Let's begin with the starting design, a helical minibinder of 69 residues, and how it sits on its target, a ZSWIM1/3 RNaseH-like domain-containing protein from Nasonia vitripennis. Every structure and change in binding we discuss is computed, not measured.

The target: MMDKTKKQIIPQDLYNAFNENKDKYGNDIEAAIQLLKTKYEAKVEILEENSEFQGMYFSIPEMRQNMSKYPEVVCVESTYKIFNLRFSLMLFVIEDGEGRSQIVGVGILVSESRPIVKWLMECFKEDNLEAVKKTRGFISDKDLTERSVIREVFDWARLFICQFHTLRIFDREICPTKMKITKEEKENALRCLDSMVKSSYQMDYDNAHSKFISTAPKVIKDYFIKNWQDITDEWVKFKIFNLN

The starting binder: NEELKELLKKAKEKLKEGGFTDEVRELLDEVNEKIGGKMDIMTAIEILFLLKDGEASLDKAEEILEKYV

Along the binder's third helix, Ile41, Met42, Ile45 and Phe49 rest on a hydrophobic surface that includes target Leu35, Phe58, Phe87 and Ile108. Binder Leu28, Met39 and Ala44 gather around target Phe83. From a loop, binder Phe20 reaches target Glu77 and Leu91, while Arg25, in the second helix, lies against target Thr79.

## Trial 1: positions 56 and 67

In comparison to the running best, for now the starting design, the binder carrying glutamine in place of Ala56 and methionine in place of Lys67 shows essentially no change in predicted affinity. The pose moves, but neither fourth-helix position holds a lasting contact with the target, before or after. We keep neither edit.

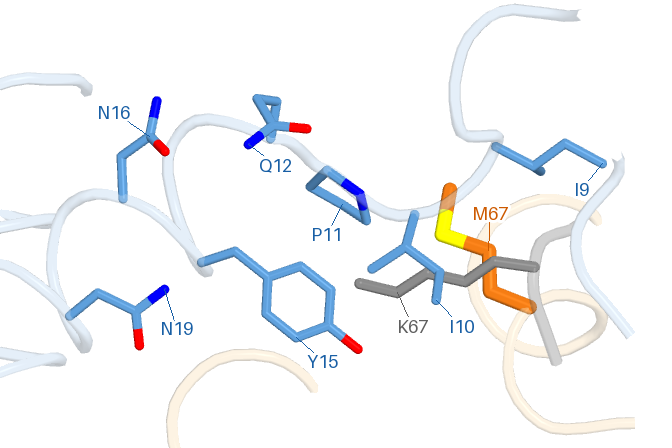
Methionine (orange) in place of Lys67 (gray), with target residues in blue, including Pro11, Gln12 and Tyr15. Here and below, any dashes link polar atoms that lie close in one sampled model; some don't hold up in repeat predictions, and the text doesn't count them.

## Trial 2: positions 28 and 67

Given tyrosine in place of Leu28 and arginine in place of Lys67, the variant is expected to fall short of the running best in binding the target. Leu28 lies against target Phe83, whereas Lys67 has no regular partner. A bulkier tyrosine may crowd that phenylalanine, but the variant cannot be placed reliably, so this is only an inference. We stay with the start.

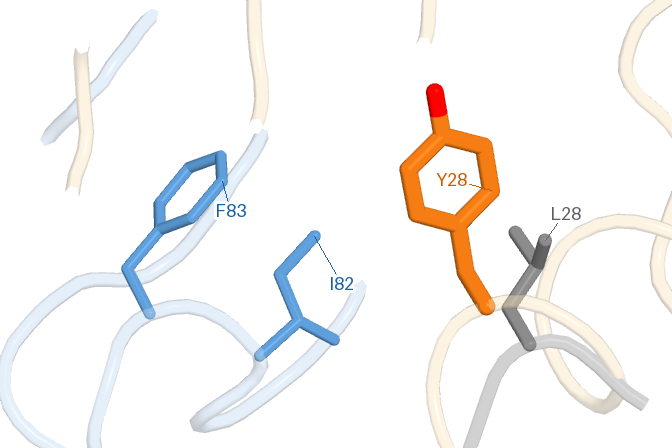
Tyrosine in place of Leu28, with target Ile82 and Phe83.

## Trial 3: positions 15, 18, 46 and 59

Tyrosine in place of Leu15, glutamine in place of Gly18, proline in place of Glu46 and asparagine in place of Asp59: a worse binder, by prediction. Of these, only Glu46 is firmly engaged, with a salt bridge to target Lys39 and a hydrogen bond to target Tyr40. Proline offers neither and can distort a helix. That makes it a suspect, though the new pose is uncertain. We drop all four.

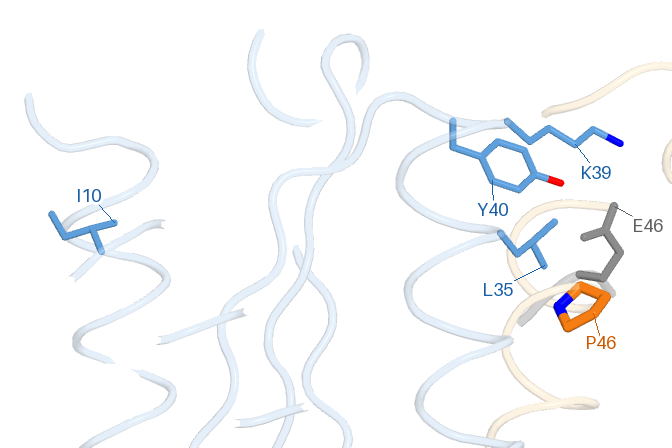
Proline in place of Glu46, with target Leu35, Lys39 and Tyr40.

## Trial 4: positions 20, 29, 46 and 64

In comparison to the running best, the binder carrying leucine in place of Phe20, serine in place of Asp29, isoleucine in place of Glu46 and valine in place of Ile64 shows a predicted loss of affinity. It gives up the ring against target Leu91 and the charge facing target Lys39, and alters a hydrogen-bond partner of the target's Phe83 backbone. Any of these could matter, and no dependable pose emerges. Nothing carries forward.

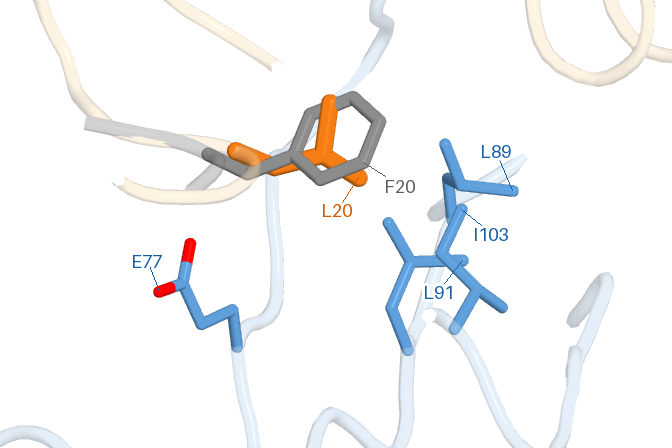
Leucine in place of Phe20, overlaid on the earlier pose, with target Glu77, Leu89, Leu91 and Ile103.

## Trial 5: positions 52, 56, 63 and 67

Given glycine in place of Lys52, isoleucine in place of Ala56, glutamine in place of Glu63 and serine in place of Lys67, the variant is expected to fall far short of the running best. Only Lys52 has a consistent partner beforehand, target Ile103. Glycine removes that side chain and may loosen the third helix, although where this variant sits is unclear. We set it aside.

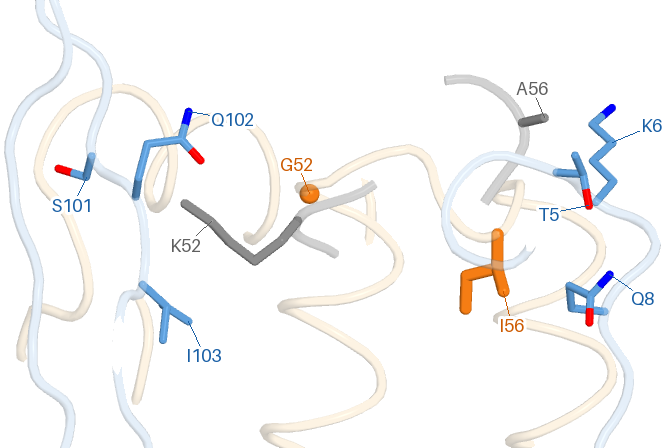
Glycine in place of Lys52 and isoleucine in place of Ala56, overlaid on the earlier pose, with target residues including Gln102 and Ile103.

## Trial 6: positions 20, 46, 53 and 67

Tyrosine in place of Phe20, aspartate in place of Glu46, tyrosine in place of Asp53 and glutamate in place of Lys67: weaker predicted binding. Phe20 and Glu46 are the interface residues here. Aspartate keeps the charge but shortens the reach toward target Lys39 and Tyr40. With no trustworthy pose and four edits together, we cannot assign blame, and we keep none.

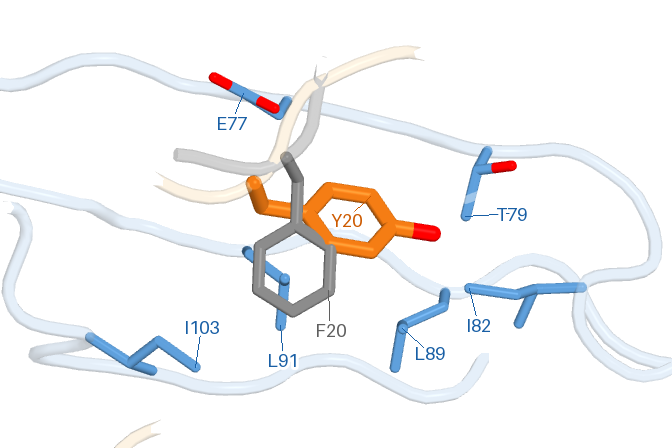
Tyrosine in place of Phe20, overlaid on the earlier pose, with target residues including Glu77, Leu91 and Ile103.

## Trial 7: positions 53 and 59

In comparison to the running best, the binder carrying glutamine in place of both Asp53 and Asp59 shows about the same computed affinity. Neither position engages the target in either form. The binder shifts and its Arg25 gains a hydrogen bond to target Thr79, to no apparent benefit. The starting design stands.

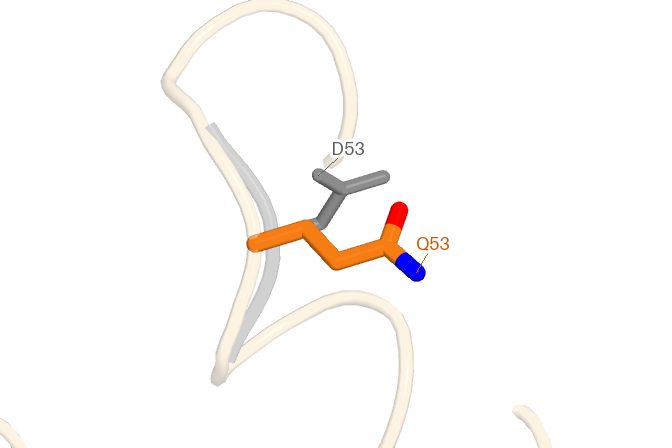
Glutamine in place of Asp53, with the old binder overlaid on the new pose and no target residue near enough to draw.

## Trial 8: positions 20 and 60

Given tyrosine in place of Phe20 and glutamate in place of Lys60, the variant is expected to roughly equal the running best. The ring stays on target Leu91 and trades target Glu77 for Ile103, while binder Glu60 merely grazes target Lys39. So tyrosine appears tolerated, which suggests that the loss in trial 6 involves the other edits. Neither edit is kept.

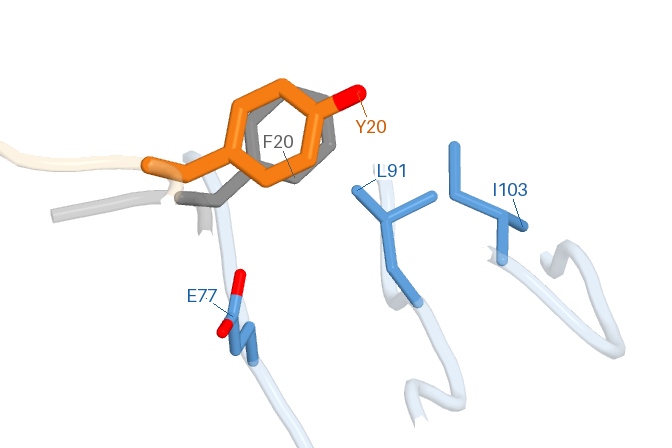
Tyrosine in place of Phe20, with target Glu77, Leu91 and Ile103.

## Trial 9: positions 25 and 29

Phenylalanine in place of Arg25 and glutamate in place of Asp29: a better binder, as modelled. Arg25 brings its positive charge close to target Arg168. Phenylalanine removes that charge and spreads across target Glu77, Thr79 and Leu91. Position 29 moves its hydrogen bond from the target's Phe83 backbone to Thr79, and leans on target Lys81. As the pose shifts, binder Asn32 also loses its bond to that backbone.

Less repulsion and more packing plausibly explain the gain, though we cannot separate the edits. Both enter the running best.

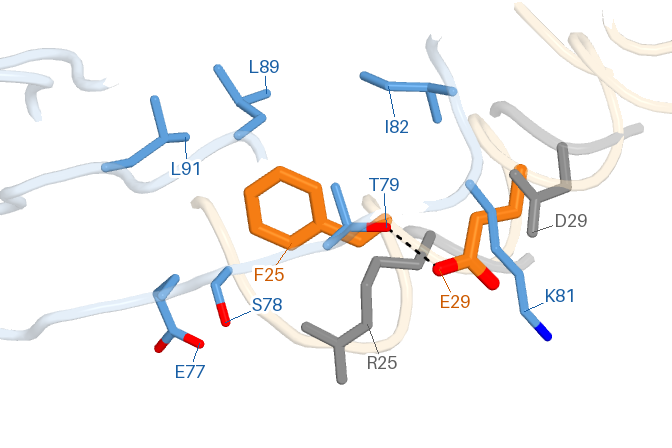
Phenylalanine in place of Arg25 and glutamate in place of Asp29, with target residues including Glu77, Thr79, Lys81 and Leu91.

## Trial 10: positions 20 and 52

In comparison to the running best, the binder carrying tyrosine in place of Phe20 and glutamine in place of Lys52 shows a gain in predicted affinity. Either ring nestles against target Leu91, Val93, Ser101 and Ile103. Lys52 by now only brushes the target, whereas glutamine rests on target Ile103 and hydrogen-bonds to its backbone, a job well suited to an amide. That may be the difference, though binder Glu29 also gains a bond to the target's Phe83 backbone. We keep both edits.

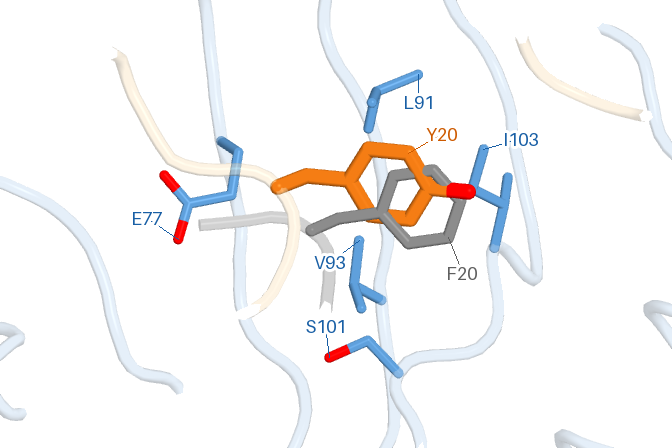
Tyrosine in place of Phe20, with target Leu91, Val93, Ser101 and Ile103.

## Trial 11: positions 53 and 57

Given tyrosine in place of Asp53 and glycine in place of Ser57, the variant is expected to bind less well than the running best. The loop tyrosine adds a hydrogen bond to target Glu62, and position 57 remains without a partner. Elsewhere, binder Met39 loses target Phe83, and binder Phe49 loses target Tyr40 and Phe58. Perhaps glycine unsettles the fourth helix, or the lost packing outweighs the new contacts. We discard the pair.

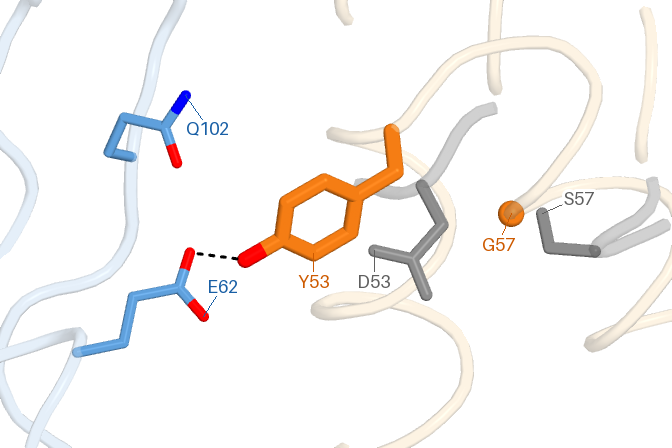
Tyrosine in place of Asp53 and glycine in place of Ser57, with target Glu62 and Gln102.

## Trial 12: positions 4, 48, 49 and 53

Isoleucine in place of Leu4, proline in place of Leu48, isoleucine in place of Phe49 and tyrosine in place of Asp53: stronger predicted binding. Tyr53 again bonds to target Glu62 and now lies against it too. Ile49 retains target Met63 but gives up Tyr40 and Phe58. Position 48 only skims the target in either form, and position 4 has no stable contact.

Farther off, binder Glu23 meets target Phe164, and binder Glu26 forms a salt bridge with target Arg168. Proline might reshape the third helix helpfully, but the contacts do not establish that. All four edits carry forward.

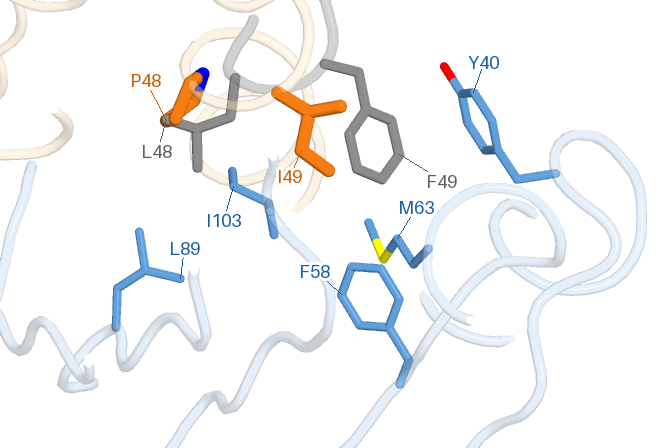
Isoleucine in place of Phe49 and proline in place of Leu48, with target Tyr40, Phe58, Met63, Leu89 and Ile103.

## Trial 13: positions 23, 29, 40 and 48

In comparison to the running best, the binder carrying methionine in place of Glu23, phenylalanine in place of Glu29, histidine in place of Asp40 and methionine in place of Pro48 shows a large loss of predicted affinity. Locally, some things look attractive: His40 turns a like-charge encounter with target Asp28 into a hydrogen bond, and Met48 reaches target Ile103 and Val106.

But position 23 leaves target Phe164, position 29 loses its backbone bond to target Phe83, and in the shifted pose binder Tyr20 comes away from target Leu91, Val93 and Ser101. Those losses probably dominate. We keep the running best.

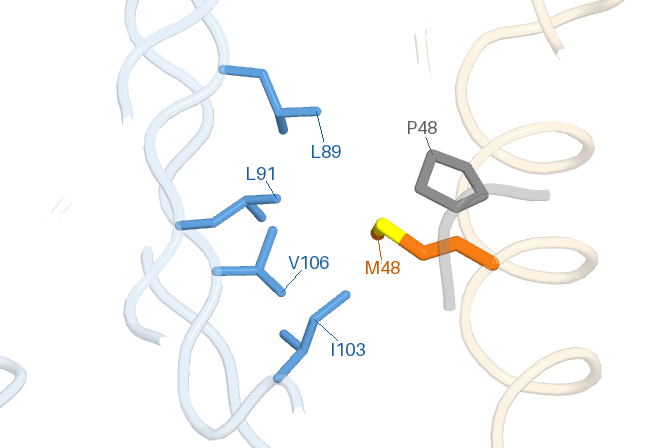
Methionine in place of Pro48, with target Leu89, Leu91, Ile103 and Val106.

## Trial 14: positions 20, 42, 44 and 46

Given phenylalanine in place of Tyr20, alanine in place of Met42, leucine in place of Ala44 and aspartate in place of Glu46, the variant is expected to bind far more weakly than the running best. The ring loses target Val93 and Ser101, and the small Ala42 no longer reaches target Leu35 and Leu36. Binder Asp22 also loses its salt bridge to target Arg168.

Notice that Leu44 still meets target Phe83, and Asp46 still bonds to target Lys39 and Tyr40, so the shorter acid can reach. The cost may be spread over several sites. None of these edits stays.

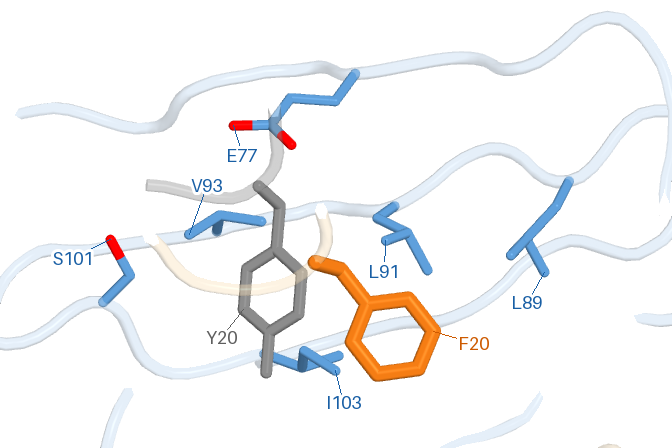
Phenylalanine in place of Tyr20, with target residues including Leu91, Val93, Ser101 and Ile103.

## Trial 15: positions 15 and 41

Histidine in place of Leu15 and alanine in place of Ile41: a far worse binder, by prediction. Ile41 fits against target Phe87 and Ile108, a space alanine is probably too small to fill. Leu15 hardly reaches target Ser101, but a polar histidine could disturb the binder's own fold. The pose is too uncertain to settle it, and we drop both.

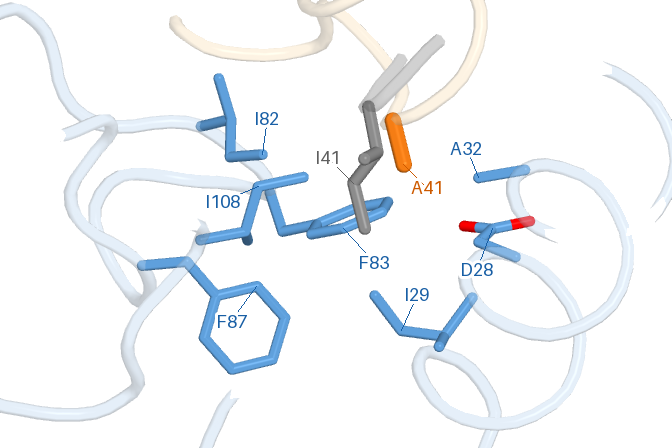
Alanine in place of Ile41, with target residues including Phe83, Phe87 and Ile108.

## The overall best

The design from trial 12 is the overall best, predicted to bind far better than the start, with a confidently modelled interface. It carries Ile4, Tyr20, Phe25, Glu29, Pro48, Ile49, Gln52 and Tyr53.

Its sequence: NEEIKELLKKAKEKLKEGGYTDEVFELLEEVNEKIGGKMDIMTAIEIPILLQYGEASLDKAEEILEKYV

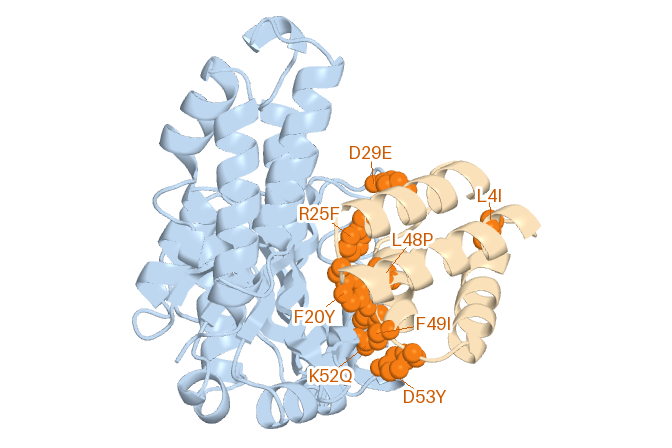
The whole final complex, with the target pale blue, the binder pale orange and side chains that differ from the start as orange spheres.

So what does this target want? The predictions favor broad hydrophobic coverage: aromatic rings at binder positions 20 and 25 around target Leu91, leucine at 28 against target Phe83, and substantial nonpolar side chains at 41, 42, 45 and 49.

Around that, they favor polar partners: glutamate at 46 for target Lys39 and Tyr40, acids at 22 and 26 for target Arg168, and binder Glu29, Asn32 and Gln52 for the target's backbone at Phe83 and Ile103. Tyrosine at 53 can engage target Glu62, but accompanies a predicted gain in only one combination.

They argue against a positive charge near target Arg168, against shrinking binder positions 41, 42 or 52 to alanine or glycine, and against replacing Glu46 or enlarging Leu28. Because the edits come in groups, each preference is an inference. Above all, the predictions favor new contacts that leave the binder's Tyr20 and its hold on target Phe83 in place.